The starting design was a three-helix minibinder of 79 residues, modelled against an Ssb-like OB-fold single-stranded DNA binding protein from the Asgard group.

Target: MPTNICDIQPNTNVDIKARVLMMQPPRTVRSKQGSPLQVAEAILGDSTGRIPLTLWQKQIYLVKVGNVVEITSAYASSFQGITRITLGRTGRLKVIEDPEFPTLHDLLQEIREEDDD

Starting binder: DEEELEAKYEALYLIDMMFDIINELEEGGSLSKKKRKKLKKEFKKLFKDFLEVIRKGNLEENAKDAYEFFEKNHKKLMQ

Structure prediction before any mutation:
Amino acid sequence: MPTNICDIQPNTNVDIKARVLMMQPPRTVRSKQGSPLQVAEAILGDSTGRIPLTLWQKQIYLVKVGNVVEITSAYASSFQGITRITLGRTGRLKVIEDPEFPTLHDLLQEIREEDDD
Amino acid sequence: DEEELEAKYEALYLIDMMFDIINELEEGGSLSKKKRKKLKKEFKKLFKDFLEVIRKGNLEENAKDAYEFFEKNHKKLMQ
């Protein structure tokens, strides 16, 4: 069963169903680990809240704004006091059709200051 | 600002890689001793790199929760 976004705890694996509300353009990150990496942040939302999703490399092209996604075995962590998600090696993301899931328009209108934490 | 974002994403990448290793060690109940040892060695290196990145980027407070989580895991792995 998916976890509501408002209930996601850092340092856990989570399953979620959400709509992609926003997505930043990819950027390149240089690291000591080797070749430069592509990264993009998406904002996911459900009726309970929103949460950043960090997408690395080819993961960036798995989704578009407006998609409904089912994510399983993703990893939640905290940075700057904000809970965020990543797929990692175990996470799977599937774009689905769910006509009953809140629309992009509805979820964008429900953005609240409490989500800025 | 670009420098802050680069340091943030480098730290996040290391966080994500470290968590992948923890997941594999916890879910891989039949891992060989050799593979388990290799994963522990990789985690130790990533943790050192993470500490350097957050120190150089002045991100210690931003990464405090992650640091505490991975430090506890690092101690467990070294036992």

Helix 1 lay across the target's strands, from Arg27 past Trp56 and Arg84 to the Arg89 loop. Helix 2 met the target's Lys32 and Gln33, while helix 3 rested against its Phe79 and Gln80. All structures and outcomes here were computed, with no affinity measurements behind them.

Each round altered the parent, the best design so far. Swapped residues belong to the binder, and the partners they touch belong to the target.

## Round 1

The swaps were isoleucine 15 to leucine, aspartate 20 to asparagine, leucine 59 to alanine and asparagine 62 to serine. Asp20 had gripped the Arg89 loop. Leu59 and Asn62 had flanked Phe79, with Ile15 grazing it.

The model indicated greatly impaired binding. All the Phe79 contacts at these positions disappeared, as did the backbone hydrogen bond from position 62 to Gln80. Uncovering the ring was probably costly, as perhaps was removing a negative charge beside Arg89.

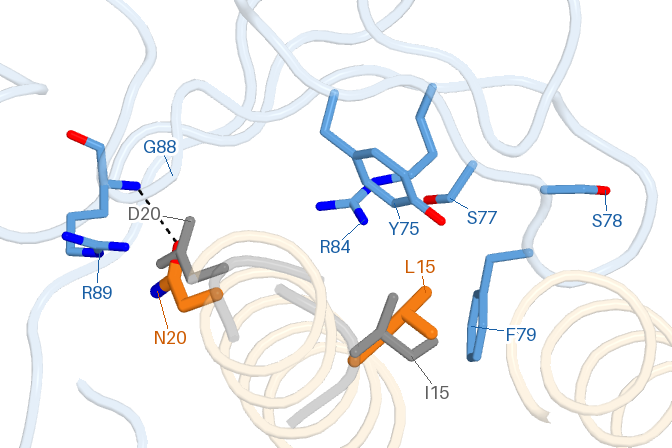
Aspartate 20 to asparagine and isoleucine 15 to leucine near target Phe79 and Arg89, with old side chains gray, new ones orange and target residues blue. Here and below, any dashes link polar atoms that lie close in one sampled model; the discussion ignores those that don't recur across predictions.

## Round 2

This round changed glutamate 6 to glutamine, alanine 11 to lysine, isoleucine 15 to valine and phenylalanine 70 to alanine. Glu6 had bonded to Arg30's backbone and Ala11 had met Phe79; the others made only glancing contacts.

The variant fell far short of the parent in predicted binding. Gln6 and Lys11 kept their partners, but Val15 and Ala70 lost touch. Binder Leu59 and Asn62 also left Phe79, suggesting that the smaller side chains or added lysine unsettled that patch.

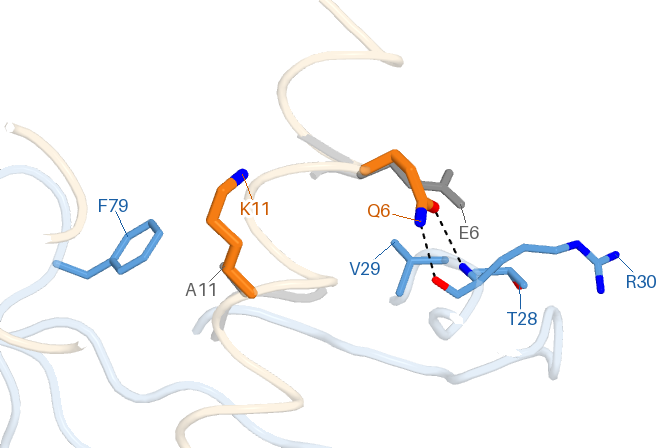
Glutamate 6 to glutamine and alanine 11 to lysine, with target Arg30 and Phe79.

## Round 3

The swaps were glutamate 2 to tyrosine, leucine 12 to methionine, lysine 45 to tyrosine and aspartate 65 to leucine. Glu2 had paired with Arg27, Leu12 had met Phe79 and Arg84, Lys45 had brushed Gln33, and Asp65 had touched Ser78.

Together they strongly hindered modelled binding. Met12 additionally reached Thr54 and Leu65 reached Pro10, but Tyr2 could not replace the salt bridge. Shedding acidic groups may have hurt against this arginine-rich face.

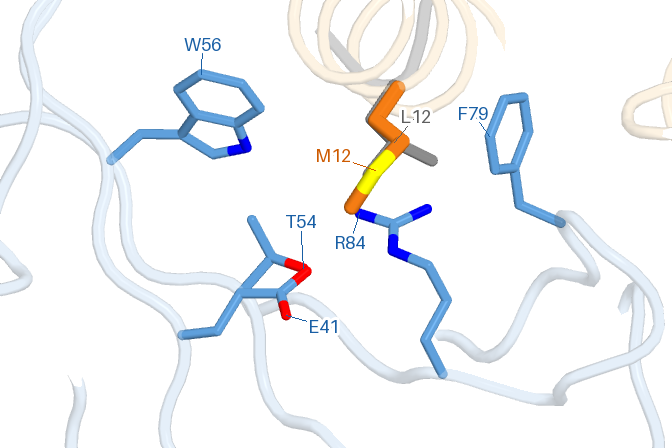
Leucine 12 to methionine among target Thr54, Phe79 and Arg84.

## Round 4

This round took leucine 5 to isoleucine, leucine 14 to tyrosine, asparagine 62 to aspartate and asparagine 73 to glutamate. Leu5 had leaned on Arg27, Leu14 had grazed Gln33, and Asn62 had held Phe79 and Gln80. Asn73 had no lasting partner.

The prediction was an improvement, and all four swaps entered the parent. Tyr14 reached Ser31 and bonded to Lys32's backbone, while Asp62 added a hydrogen bond to Gln80. Ile5 stayed on Arg27 and Glu73 remained free. The new polar contacts plausibly helped, though no swap was tested alone.

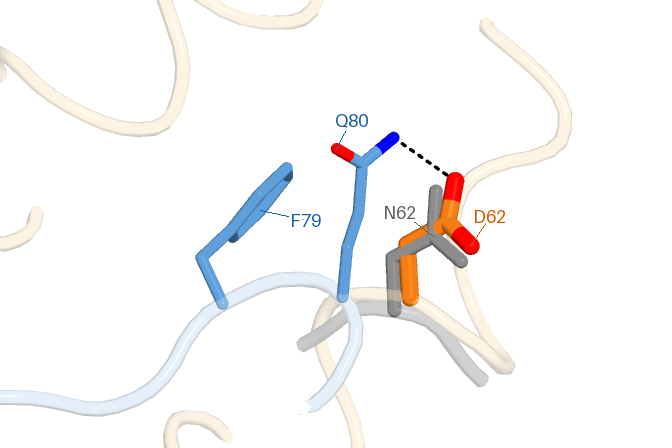
Asparagine 62 to aspartate beside target Phe79 and Gln80.

## Round 5

The swaps were glutamate 10 to serine, aspartate 62 to histidine and alanine 63 to aspartate. Glu10 had formed a salt bridge with Lys32, Asp62 had bonded to Gln80, and both 62 and 63 had touched Phe79.

The computed interaction lost much of its strength. Asp63 gained a bond to Gln80's backbone, but His62 only skimmed that loop and Ser10 lost Lys32. Dislodging position 62 seemed a likely cause.

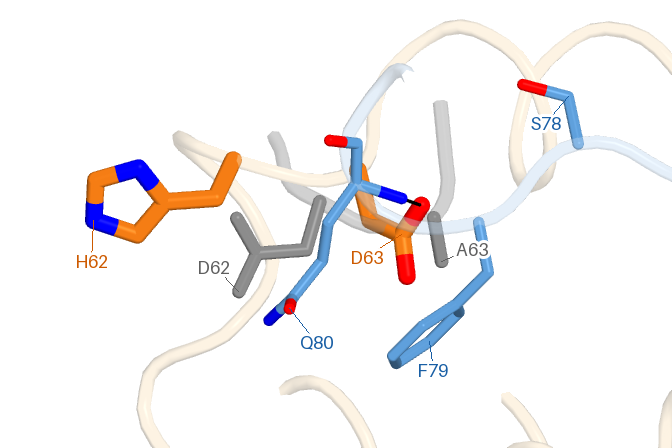
Aspartate 62 to histidine and alanine 63 to aspartate, with target Phe79 and Gln80.

## Round 6

This round changed isoleucine 15 to methionine, leucine 59 to tyrosine, aspartate 62 to proline and phenylalanine 70 to leucine. The first three had bordered Phe79, and Phe70 had brushed Tyr75.

Predicted binding loosened. Met15 and Tyr59 lay against Phe79, while Leu70 lost contact. Pro62 kept the backbone bond to Gln80 but gave up the other hydrogen bond and the Phe79 contact, which may explain the decline.

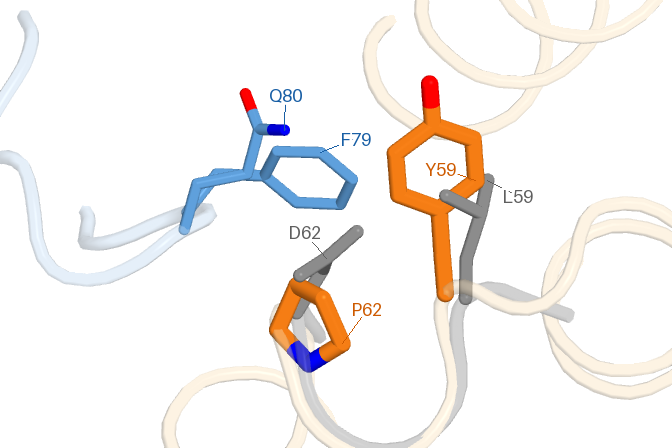
Aspartate 62 to proline and leucine 59 to tyrosine near target Phe79 and Gln80.

## Round 7

The swaps were leucine 12 to lysine, phenylalanine 19 to isoleucine and phenylalanine 69 to histidine. These residues had rested on Phe79 and Arg84, on Tyr75, and on Asn11, respectively.

The model showed essentially unaltered binding, so the parent stayed. All those contacts survived. Lys12's long chain apparently substituted for leucine, with a new salt bridge to Glu41 perhaps offsetting repulsion from Arg84.

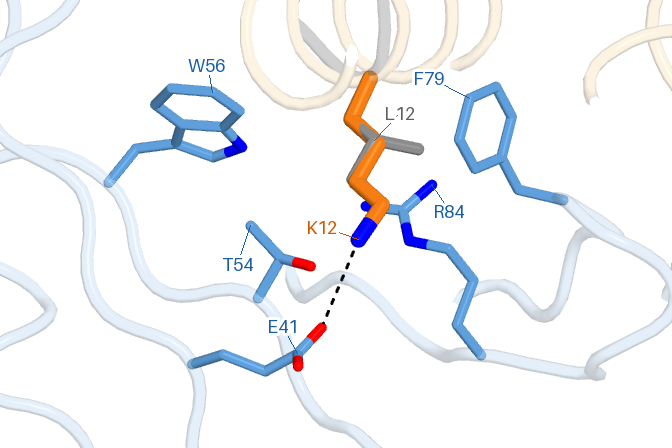
Leucine 12 to lysine among target Glu41, Phe79 and Arg84.

## Round 8

This round took leucine 12 to glutamate, tyrosine 13 to leucine and aspartate 20 to leucine. Leu12 had covered Phe79 and Arg84; Tyr13 had met Ser31, Leu37 and Trp56; Asp20 had held the Arg89 loop.

The variant badly underperformed the parent in predicted binding. It could not be placed reliably, leaving no contacts to interpret. An acid near target Glu41 and a hydrocarbon beside Arg89 were both plausible liabilities.

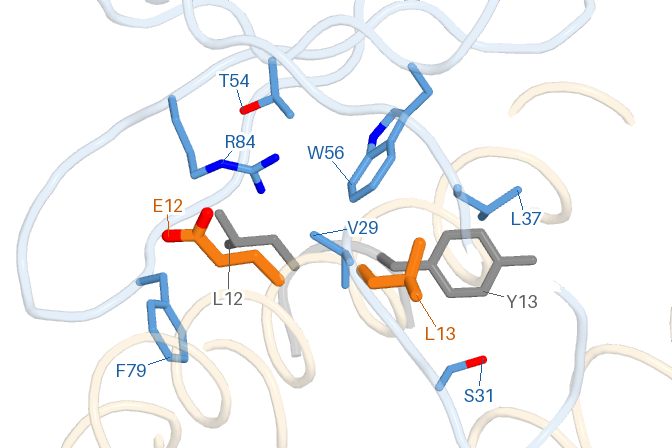
Tyrosine 13 to leucine and leucine 12 to glutamate, with target Trp56, Phe79 and Arg84.

## Round 9

The swaps were isoleucine 5 to valine, tyrosine 13 to aspartate, isoleucine 15 to aspartate and glutamate 52 to leucine. Ile5 had touched Arg27, Tyr13 the Trp56 patch, and Ile15 Phe79, while Glu52 had grazed Lys32.

The set sharply hindered modelled binding. Asp13 retained only Trp56, Asp15 traded Phe79 for a bond to Tyr75, and binder Glu2 and Glu10 lost their salt bridges. Placing charges against aromatic surfaces probably carried a desolvation cost.

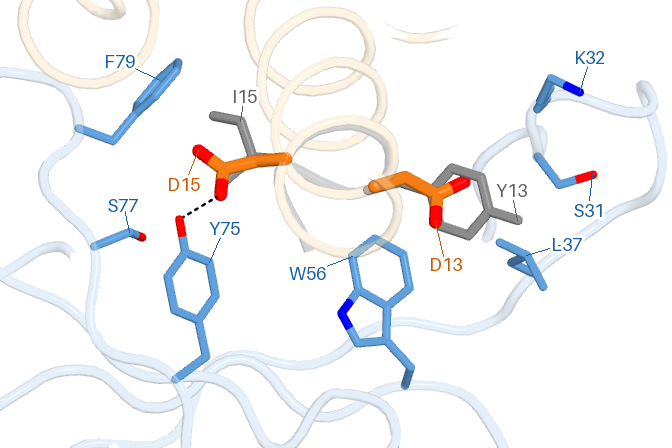
Tyrosine 13 to aspartate and isoleucine 15 to aspartate near target Trp56, Tyr75 and Phe79.

## Round 10

This round changed isoleucine 5 to arginine, lysine 8 to aspartate, aspartate 20 to phenylalanine and phenylalanine 69 to glutamine. Their respective partners had been Arg27, Phe79, the Arg89 loop and Asn11.

The prediction was a large regression. Asp8 bonded to Gln80, but Arg5 faced the like charge of Arg27 and Gln69 drifted from Asn11. Phe20 kept only Gly88, suggesting that this loop needed aspartate's polar group.

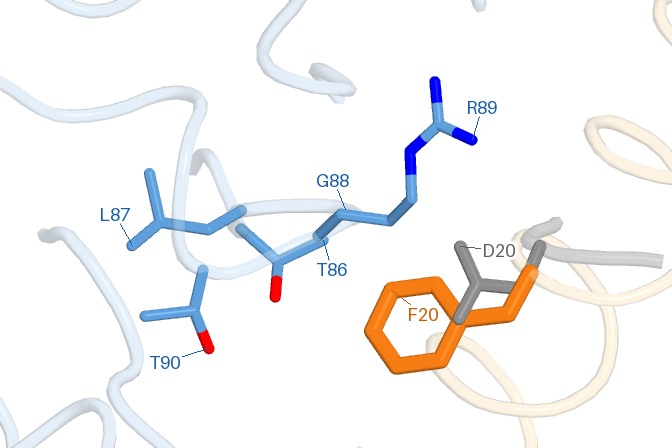
Aspartate 20 to phenylalanine beside target Gly88 and Arg89.

## Round 11

The swaps were leucine 12 to phenylalanine, tyrosine 13 to serine, tyrosine 14 to leucine and phenylalanine 70 to leucine. Leu12 had met Phe79 and Arg84, Tyr13 the Trp56 patch, and Tyr14 Ser31 and Lys32; Phe70 had skimmed Tyr75.

The computed interaction roughly kept its strength, and the parent stood. Ser13 retained only Trp56 and both new leucines lacked partners. Phe12 extended onto Trp56, possibly compensating for the ring removed next door.

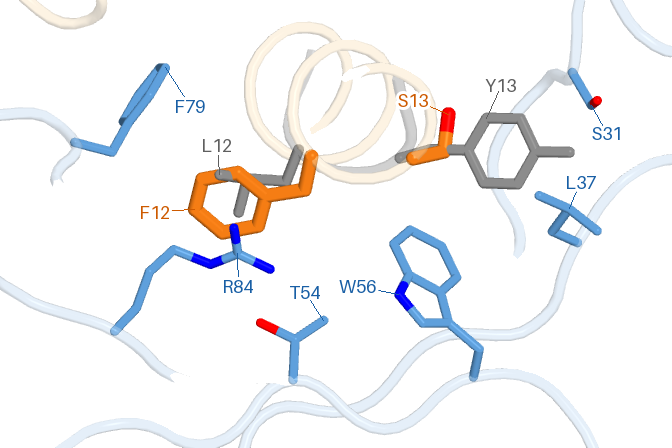
Leucine 12 to phenylalanine and tyrosine 13 to serine, with target Trp56, Phe79 and Arg84.

## Round 12

This round took phenylalanine 19 to alanine, glutamate 52 to isoleucine and lysine 56 to glutamate. Phe19 had rested on Tyr75, Glu52 had brushed Lys32, and Lys56 had no stable partner.

Predicted binding tightened, and these swaps joined the parent. Glu56 formed a salt bridge with Lys32, which Ile52 still grazed. Ala19 kept Tyr75, and binder Asp20 gained a salt bridge to Arg89. The charge reversal may have helped, and the smaller alanine may have let helix 1 settle closer.

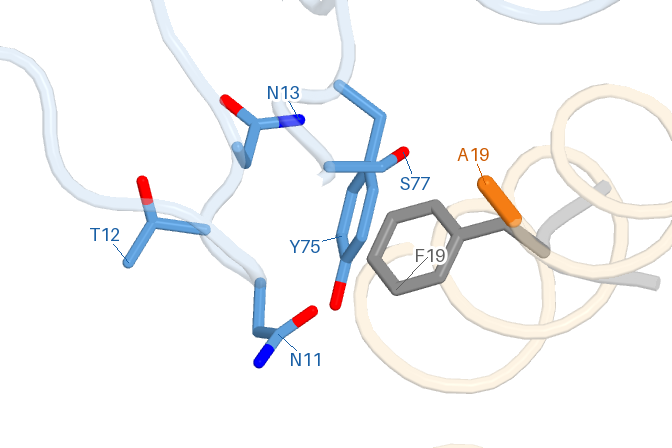
Phenylalanine 19 to alanine near target Asn13 and Tyr75.

## Round 13

The swaps were isoleucine 52 to aspartate, alanine 66 to glutamine and tyrosine 67 to alanine. Ile52 had grazed Lys32 and Ala66 had grazed Ser78, while Tyr67 had no persistent contact.

The model indicated little change in binding, and the swaps were dropped. Gln66 bonded to Asn11 and Ser78's backbone, but binder Asp20 lost its salt bridge and Ile15 left Phe79. Gains and losses may have cancelled.

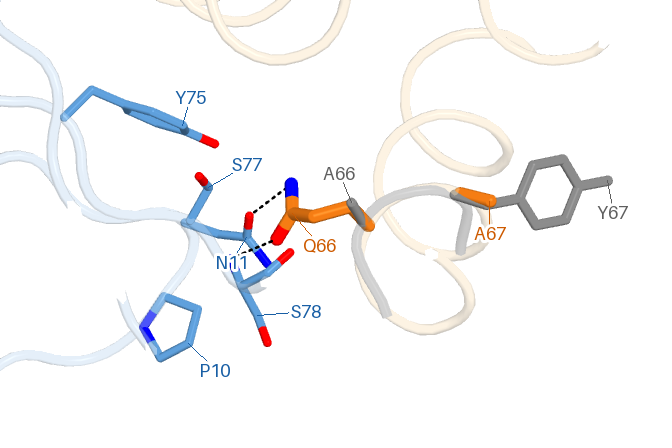
Alanine 66 to glutamine and tyrosine 67 to alanine, with target Asn11, Ser77 and Ser78.

## Round 14

This round changed isoleucine 5 to tyrosine, alanine 11 to lysine and phenylalanine 69 to threonine. Ile5 had leaned on Arg27 and Phe69 on Asn11, with Ala11 just reaching Phe79.

The variant trailed far behind the parent in predicted binding. Tyr5 bonded to Gln24, Thr69 bonded to Asn11, and Lys11 met Phe79, while binder Asn23 lost Ser73 and Tyr75. These contacts did not clearly explain so large a drop, though Lys11 had also accompanied the decline in round 2.

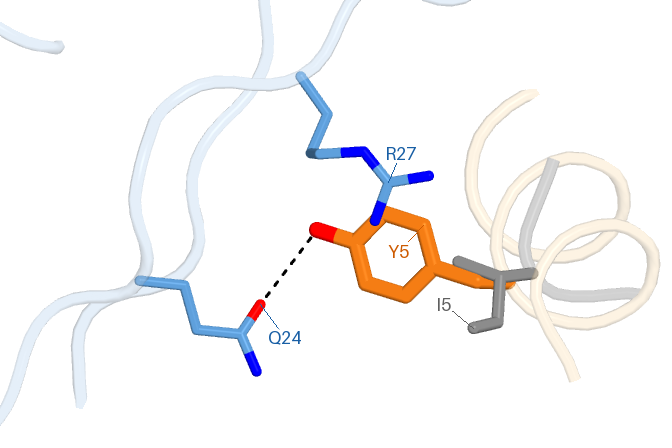
Isoleucine 5 to tyrosine beside target Gln24 and Arg27.

## Round 15

The swaps were tyrosine 13 to phenylalanine, aspartate 16 to isoleucine, asparagine 23 to aspartate and leucine 59 to tyrosine. Asp16 had linked Trp56, Arg84 and Thr86, and Asn23 had bonded to Asn13, Ser73 and Thr90. Tyr13 had touched the Trp56 patch, and Leu59 Phe79.

They severely hindered modelled binding, and no dependable arrangement emerged. Ile16 was the leading suspect, since a hydrocarbon side chain can supply neither aspartate's hydrogen bonds nor its salt bridge.

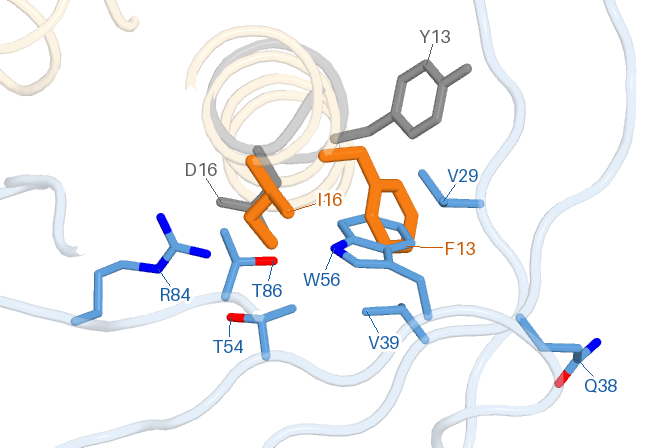
Tyrosine 13 to phenylalanine and aspartate 16 to isoleucine, laid onto the parent's pose near target Trp56, Arg84 and Thr86.

## Round 16

This round took isoleucine 5 to lysine, glutamate 10 to methionine and glutamate 27 to glutamine. Ile5 had met Arg27, Glu10 had paired with Lys32, and Glu27 had bonded to Asn13 and Ser73.

The prediction was about level with the parent, which was retained. Lys5 still lay along Arg27, while Met10 and Gln27 made only fleeting contacts. The lost bonds seemed dispensable, perhaps because binder Glu56 and Asn23 engaged the same partners.

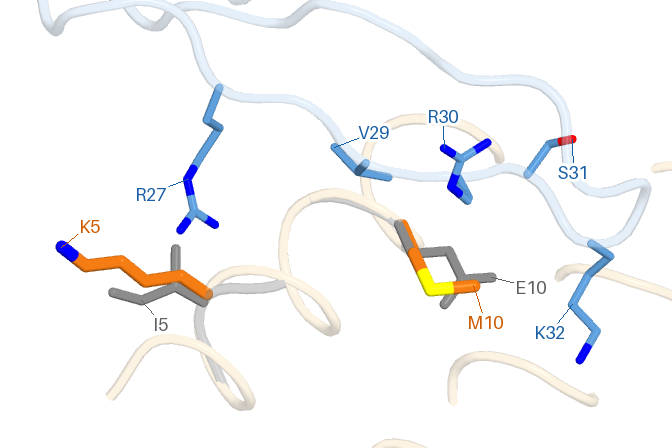
Glutamate 10 to methionine and isoleucine 5 to lysine, with target Arg27 and Lys32.

## What the predictions favored

The best design combined the swaps from rounds 4 and 12, and was predicted to bind better than the start through a confidently modelled interface.

Final binder: DEEEIEAKYEALYYIDMMADIINELEEGGSLSKKKRKKLKKEFKKLFKDFLIVIREGNLEEDAKDAYEFFEKEHKKLMQ

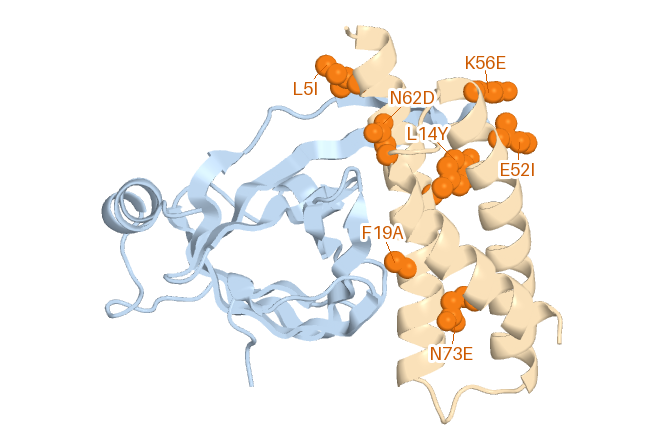
The final complex, with the target pale blue, the binder pale orange and side chains that differ from the start as orange spheres.

Because swaps came in groups, individual preferences remained inferences. The predictions favored an acidic, hydrogen-bonding helix 1, with Asp16 facing target Trp56, Arg84 and Thr86, and Asp20 and Asn23 at the target's Arg89–Thr90 loop. They also favored covering target Phe79 with binder Leu12, Ile15 and Leu59, while Asp62 held the neighboring Gln80. Binder Glu2 suited target Arg27, and Tyr14 and Glu56 suited target Lys32.

Near target Trp56, an aromatic residue at binder position 13, or possibly 12, appeared useful. Binder position 19 needed no more than alanine, and position 5 tolerated leucine, isoleucine or lysine. The predictions argued against replacing binder Asp16 or Asp20, introducing acids at 12, 13 or 15, placing lysine at 11, or using residues at 62 that pulled away from target Phe79.